Client: The target is a bacterial Nif11 domain-containing protein: MKSPEDFLERVTDRDSFIAFVEALAAERADAAEIERANPQAYMVDGAHNWKNGEIEGFLWAALRYFEPGPYHRPDSEPGWRMFAEFLWCGKIIE

The starting nanobody, numbered sequentially, is: EVQLVESGGGLVQAGGSLRLSCAASGSISDISIMGWYRQAPGKQRVVVASIRRYGRKKYSNSVKGRFTISRDNAKNTVYLQMNSLKPEDTAVYYCWLRQGGETRYWGQGTQVTVSS

Backbone model:
Amino acid sequence: MKSPEDFLERVTDRDSFIAFVEALAAERADAAEIERANPQAYMVDGAHNWKNGEIEGFLWAALRYFEPGPYHRPDSEPGWRMFAEFLWCGKIIE
Amino acid sequence: EVQLVESGGGLVQAGGSLRLSCAASGSISDISIMGWYRQAPGKQRVVVASIRRYGRKKYSNSVKGRFTISRDNAKNTVYLQMNSLKPEDTAVYYCWLRQGGETRYWGQGTQVTVSS
């Protein structure tokens, strides 16, 4: 199966952005099922290497995209790629 | 590098309480997750509780409802409030943290002994 990261690489327009978000949401749902089945194994990081499995944590982590770091270029114009990378930070930024 | 110093361990009777503290110092950037592991005699080191930068707390089933993890980000310190202690909680308790990467930093451990 294609990973959300494979979709992220291809985001250039509205349709590819939607495809990425669908893939990301599907992976989160699968990770949640894996975590429910074995909660003790996922006390630190979530399944599929999810760093933020709760909505509030995901949103706070996504905002880190706008802070100095390896994932962000501070003065870029808004665009579909930027929105996708913002959401990706919600998953991967601890 | 990062240094972690635990305190607050000791001997306590069953039903009692202890509060562990762990202060981080050194090359501190933005600590993503802090937590506590414990190692009972002859057992593997296991996770007890964790707390992420944005406040999400997790507890092992054996301590849920009795232990509370918290952190003071201004002091780079994590706490473990341990209530209703049982002899089964006897272990060396280790704090640890991770700050945006794979490297985990560990304290030297503090002994908690619960007598019945």

Consultant: All structures and binding effects here are computed predictions, not measurements.

Client: Does R52Y/Y54V/R104L raise, lower or preserve binding?

Consultant: It lowers predicted binding sharply, leaving no reliable complex. In the binder's CDR2, R52 forms salt bridges with target D45 and E94, and Y54 rests against target G57, W60 and A61. Losing that charge and bulk may matter more than replacing CDR3's R104, which only grazes target V44.

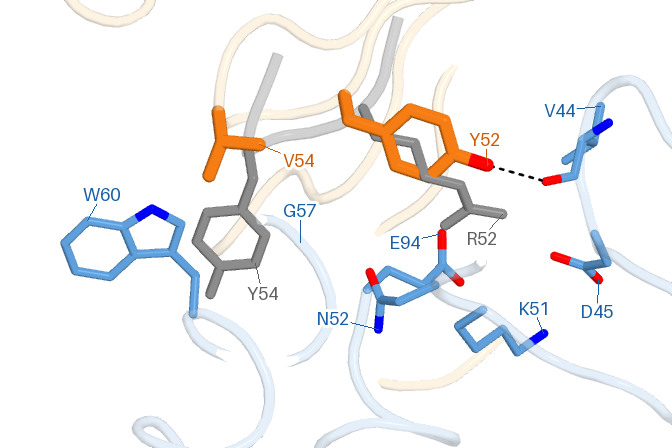
R52Y and Y54V near target D45, W60 and E94, with old side chains gray, new ones orange and target residues blue. Throughout, dashed lines are the polar contacts of just the one model drawn; a bond that most other predictions lack is treated as absent in the text.

Client: What is the expected outcome of K58I/R98N?

Consultant: Likely much impaired, with no dependable pose. CDR2's K58 hydrogen-bonds to the backbone of target Y42, and CDR3's R98 pairs with target D45 and E94. Isoleucine cannot supply that bond, nor asparagine that charge, so either could be responsible.

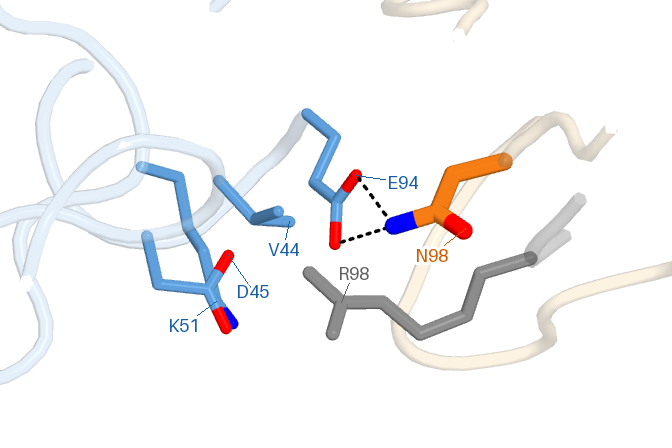
R98N near target D45, K51 and E94.

Client: Does R52K/G100R weaken the hold?

Consultant: No, the predicted hold becomes firmer, making this the current lead. K52 keeps only its hydrogen bond to target K51's backbone. In CDR3, however, R100 reaches where glycine made no steady contact, pairing with target E67 and bonding to P68's backbone, despite the like-charged R64 nearby. Binder N61 also engages target Q40. These gains may outweigh the lost salt bridges.

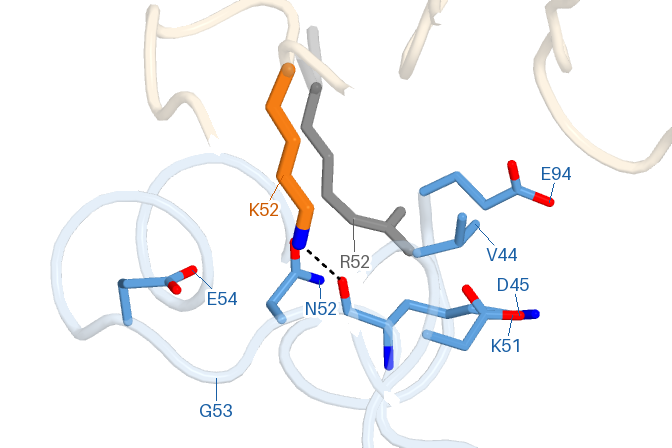
R52K near target D45, K51 and E94.

Client: Up, down or flat for D30Y/Y54N/R100H?

Consultant: Down, by prediction. In CDR1, position 30 trades a salt bridge with target R64 for packing. N54 loses contact with target G57 and W60, and H100 bonds to target R64 but gives up E67 and P68. The new contacts apparently fail to compensate.

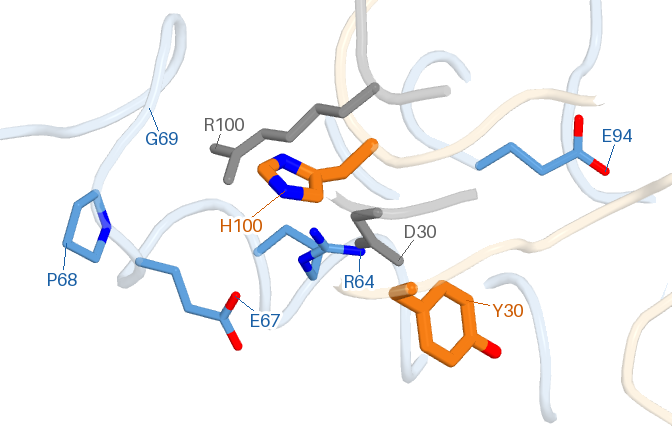
R100H and D30Y near target R64, E67 and P68.

Client: Does R98K/E102M sacrifice binding strength?

Consultant: Yes, predicted strength falls steeply, and no trustworthy pose emerges. Lysine keeps R98's charge but may not span target D45 and E94 as arginine does. CDR3's E102 only brushes target E94, though its replacement could also contribute.

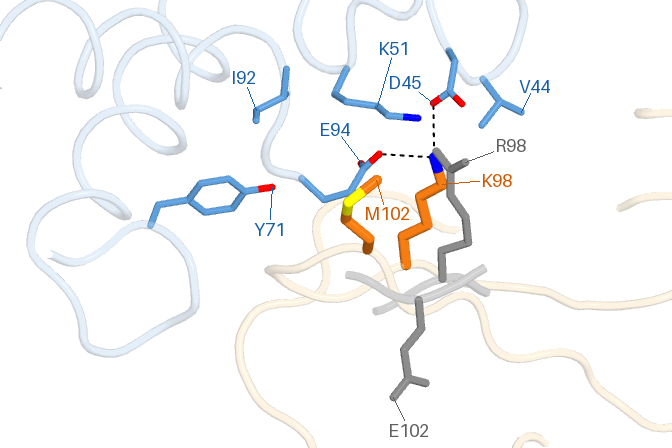
R98K and E102M near target D45, K51 and E94.

Client: Is K58L/W96L/Q99N better, worse or the same?

Consultant: Worse, as modelled. L58 still lies against target M43 but loses the bond to Y42. In CDR3, the smaller L96 leaves target V44, while position 99 makes no steady contact either way. Binder N61 loses its hydrogen bonds to target Q40, too.

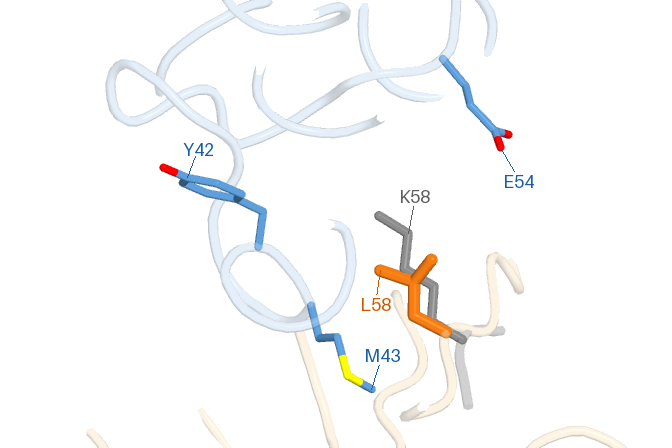
K58L near target Y42 and M43.

Client: What does Y54W/R98I do to binding?

Consultant: It lowers it, the predictions say. W54 covers target G57 and W60 as tyrosine does. I98 touches target E94 but forms no salt bridges, and binder E102 now sits near that same acid. Poorer charge matching is a plausible cause.

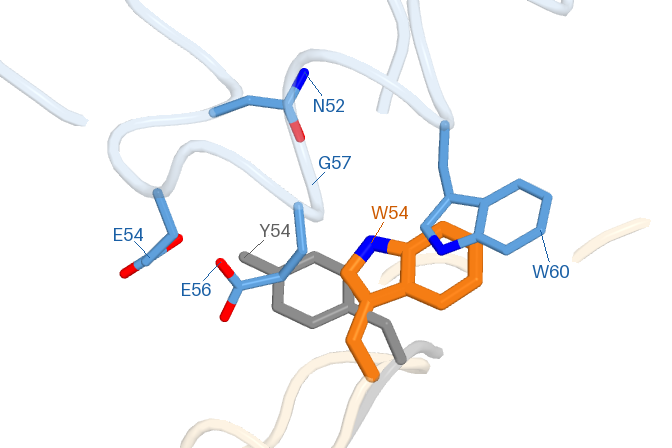
Y54W near target G57 and W60.

Client: How should Y54H/Y59W/W96L compare with the current lead?

Consultant: Likely far weaker, with no credible pose. Smaller residues replace those resting on target W60 and V44, while CDR2's position 59, which skims target Q40 and M43, grows bulkier. W96L also features in the previous round's predecessor, another loss, but is never tested alone.

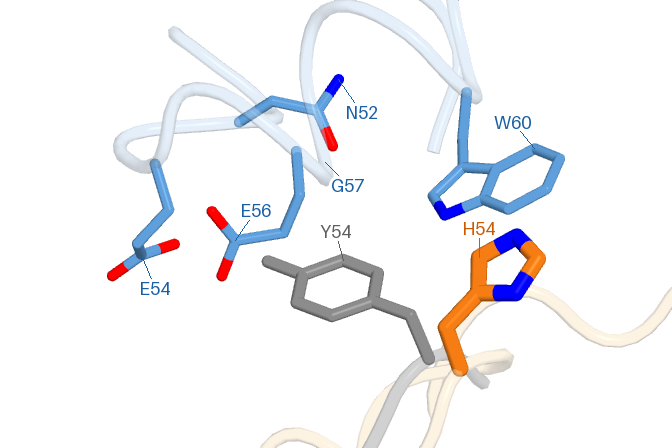
Y54H near target G57 and W60.

Client: Does Y54R/Q99N loosen the grip?

Consultant: No, the modelled grip tightens, and this becomes the current lead. R54 loses target G57 but still lies against W60, so an aromatic ring is not required. Arginine can stack on tryptophan and may suit the nearby target acids E54 and E56. N99 makes no steady contact, though its contribution cannot be excluded.

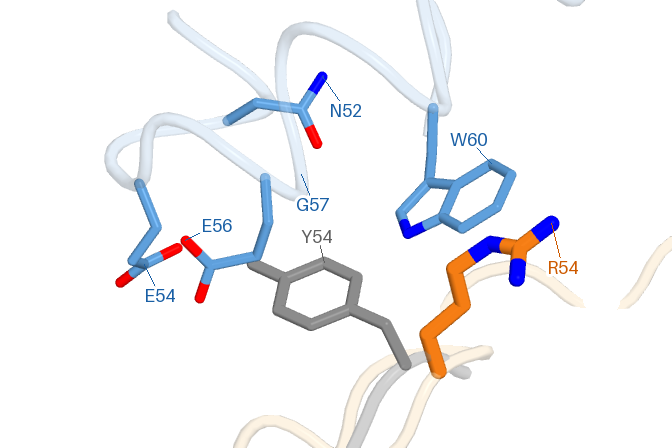
Y54R near target E54, E56 and W60.

Client: Which way does R56H/W96M/E102Q move binding?

Consultant: It is predicted to stay flat, so the current lead stands. In CDR2, H56 replaces salt bridges to target E54 and E56 with a hydrogen bond to E54. M96 still packs against target V44, and Q102 gives up a salt bridge with target K51. Target Q40 switches from binder N61 to framework residue V47.

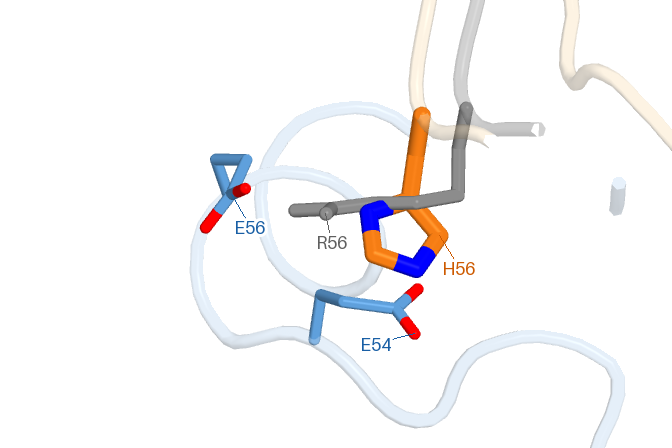
R56H near target E54 and E56.

Client: Does R53E/R56N/E102Q cost any strength?

Consultant: Yes, computed strength drops. CDR2's E53 turns repulsion from target R64 into a salt bridge, but binder D30 loses its own bridge there. N56 scarcely reaches target E54 and E56, and Q102 trades target K51 for a hydrogen bond to E94. The losses seem to dominate.

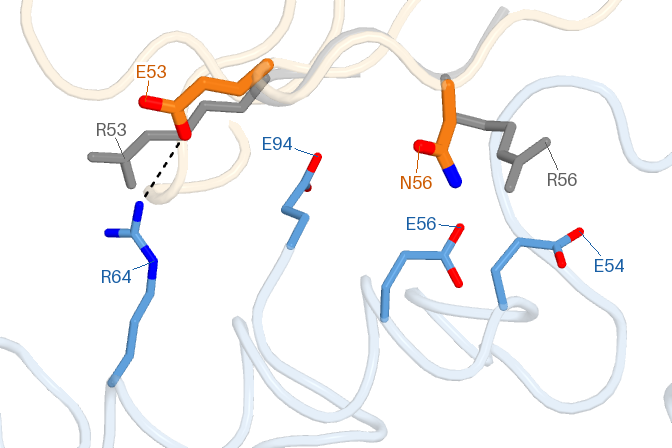
R56N and R53E near target E54, E56 and R64.

Client: Where does R56H/W96M/R98S stand against the current lead?

Consultant: It is predicted to be better and takes over. H56 and M96 contact target E54 and V44 as in round ten. S98 replaces arginine's salt bridges with a hydrogen bond to target E94, removing a positive charge beside target K51. Binder I33 also meets target E94, and binder K52 pairs with target E54. Comparison with round ten points to R98S, although keeping E102 may help too.

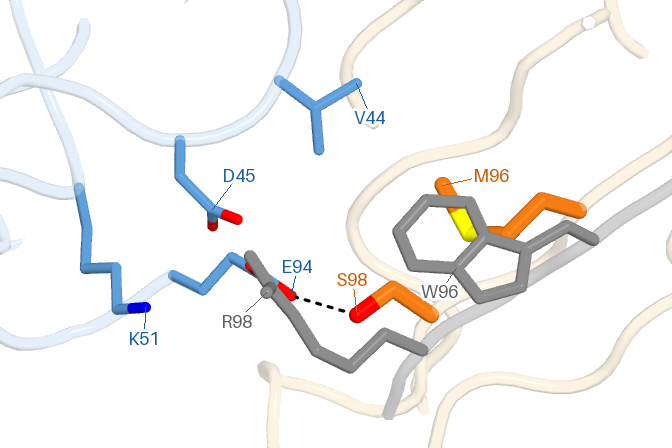
R98S and W96M near target V44, K51 and E94.

Client: Does R53S/R54D/Y59M strengthen, weaken or preserve binding?

Consultant: It preserves predicted binding, and the current lead stays. S53 removes a like charge beside target R64, D54 lets go of target W60, and M59 grazes target M43 as tyrosine does. Binder M96 also leaves target V44. Relief at 53 may offset the lost packing.

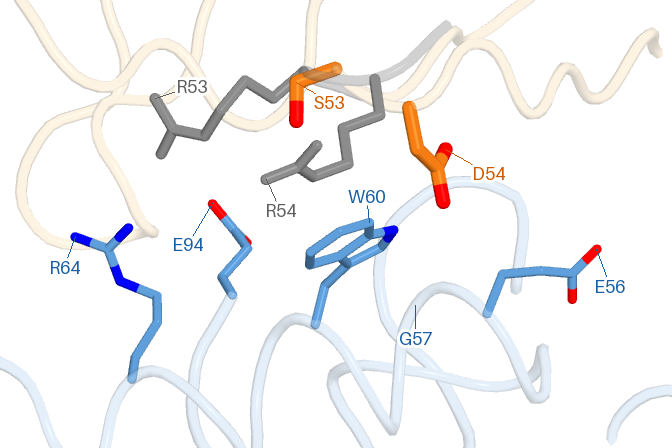
R54D and R53S near target W60 and R64.

Client: What is the forecast for R53E alone?

Consultant: Likely improved, and it becomes the current lead. E53 makes no steady contact, but the like charge beside target R64 is gone, and binder R100 now packs against target E94 and bonds to its backbone. Less repulsion may let CDR3 settle. This change helps by itself here, despite belonging to a losing combination earlier.

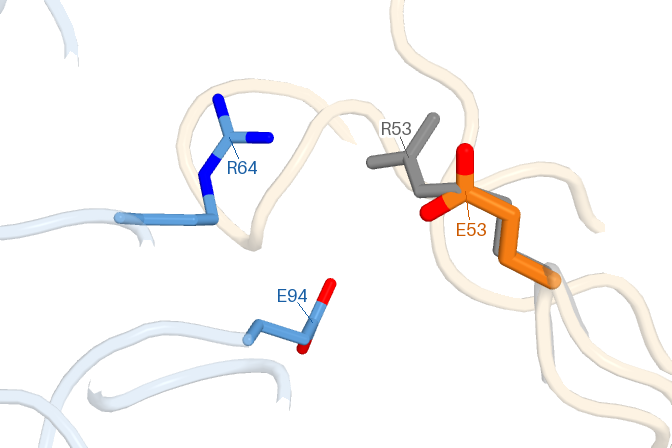
R53E near target R64 and E94.

Client: Does K52S/H56N/R100A reduce the hold?

Consultant: Yes, the predicted hold is greatly reduced. S52 loses target K51 and E54, although N56 keeps a hydrogen bond to that E54. A100 releases target E94, as does binder G101. The short side chains at 52 and 100 probably cannot reach their partners.

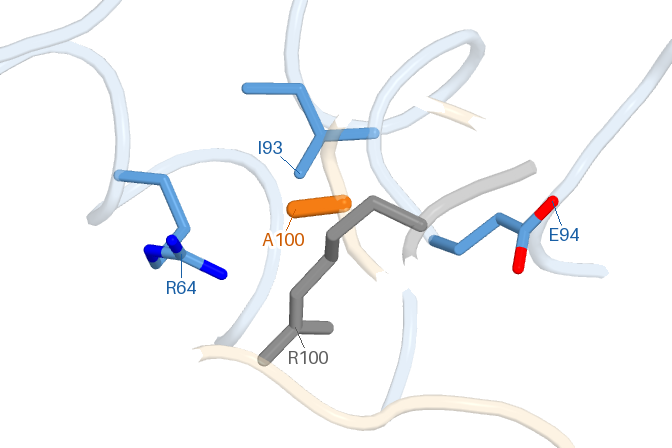
R100A near target R64, I93 and E94.

Client: Up, down or flat for S50G/S98N?

Consultant: Far down in the prediction, with no convincing pose. Glycine removes the CDR2 hydroxyl that bonds to target M43's backbone, and the larger asparagine may not fit where S98 meets target E94. Either could explain it.

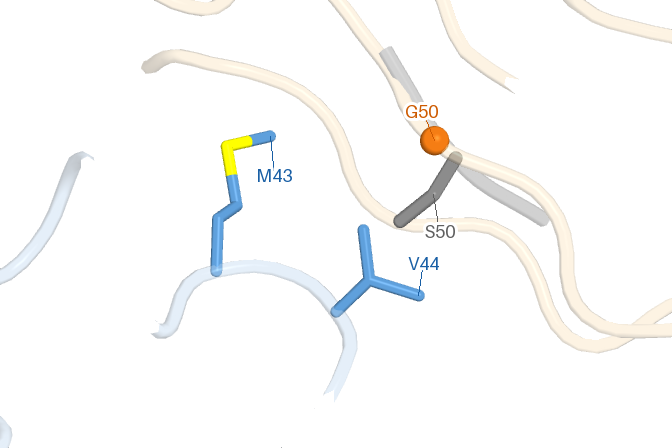
S50G near target M43 and V44.

Client: Which design is best overall?

Consultant: The round fourteen design, carrying R52K/R53E/Y54R/R56H/W96M/R98S/Q99N/G100R. It is predicted to bind far better than the start, with a confidently modelled interface: EVQLVESGGGLVQAGGSLRLSCAASGSISDISIMGWYRQAPGKQRVVVASIKERGHKKYSNSVKGRFTISRDNAKNTVYLQMNSLKPEDTAVYYCMLSNRGETRYWGQGTQVTVSS

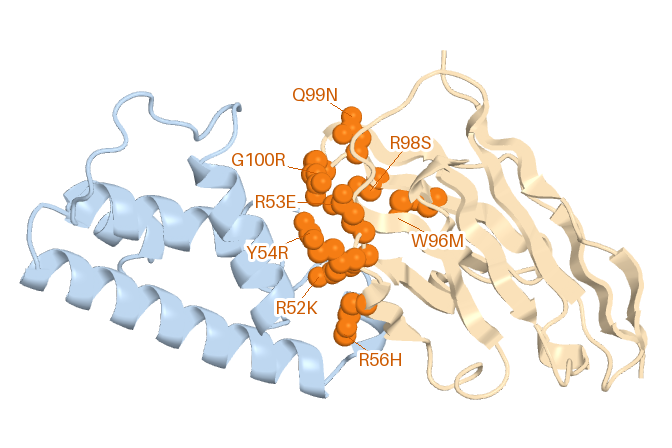
The whole final complex, with the target pale blue, the binder pale orange and side chains that differ from the start as orange spheres.

Client: What does this target want from a binder?

Consultant: The predictions favor surrounding target E94 with hydrogen-bond donors: small serines at binder 32 and 98, arginine at 100 and the G101 backbone. Binder R104 adds salt bridges to target D45 and E94. Target E54 suits lysine at 52 and histidine or arginine at 56. The target's M43 and V44 loop takes packing from binder I33, V47 and K58, plus a hydrogen bond from S50. Arginine at 54 rests on target W60, though that contact appears negotiable.

Beside target R64, the predictions favor keeping binder D30 and avoiding a positive charge at 53, the only change tested alone. They also caution against shortening 52 and 100 together, glycine at 50, leucine at 96 and asparagine at 98, although each warning comes from combined changes.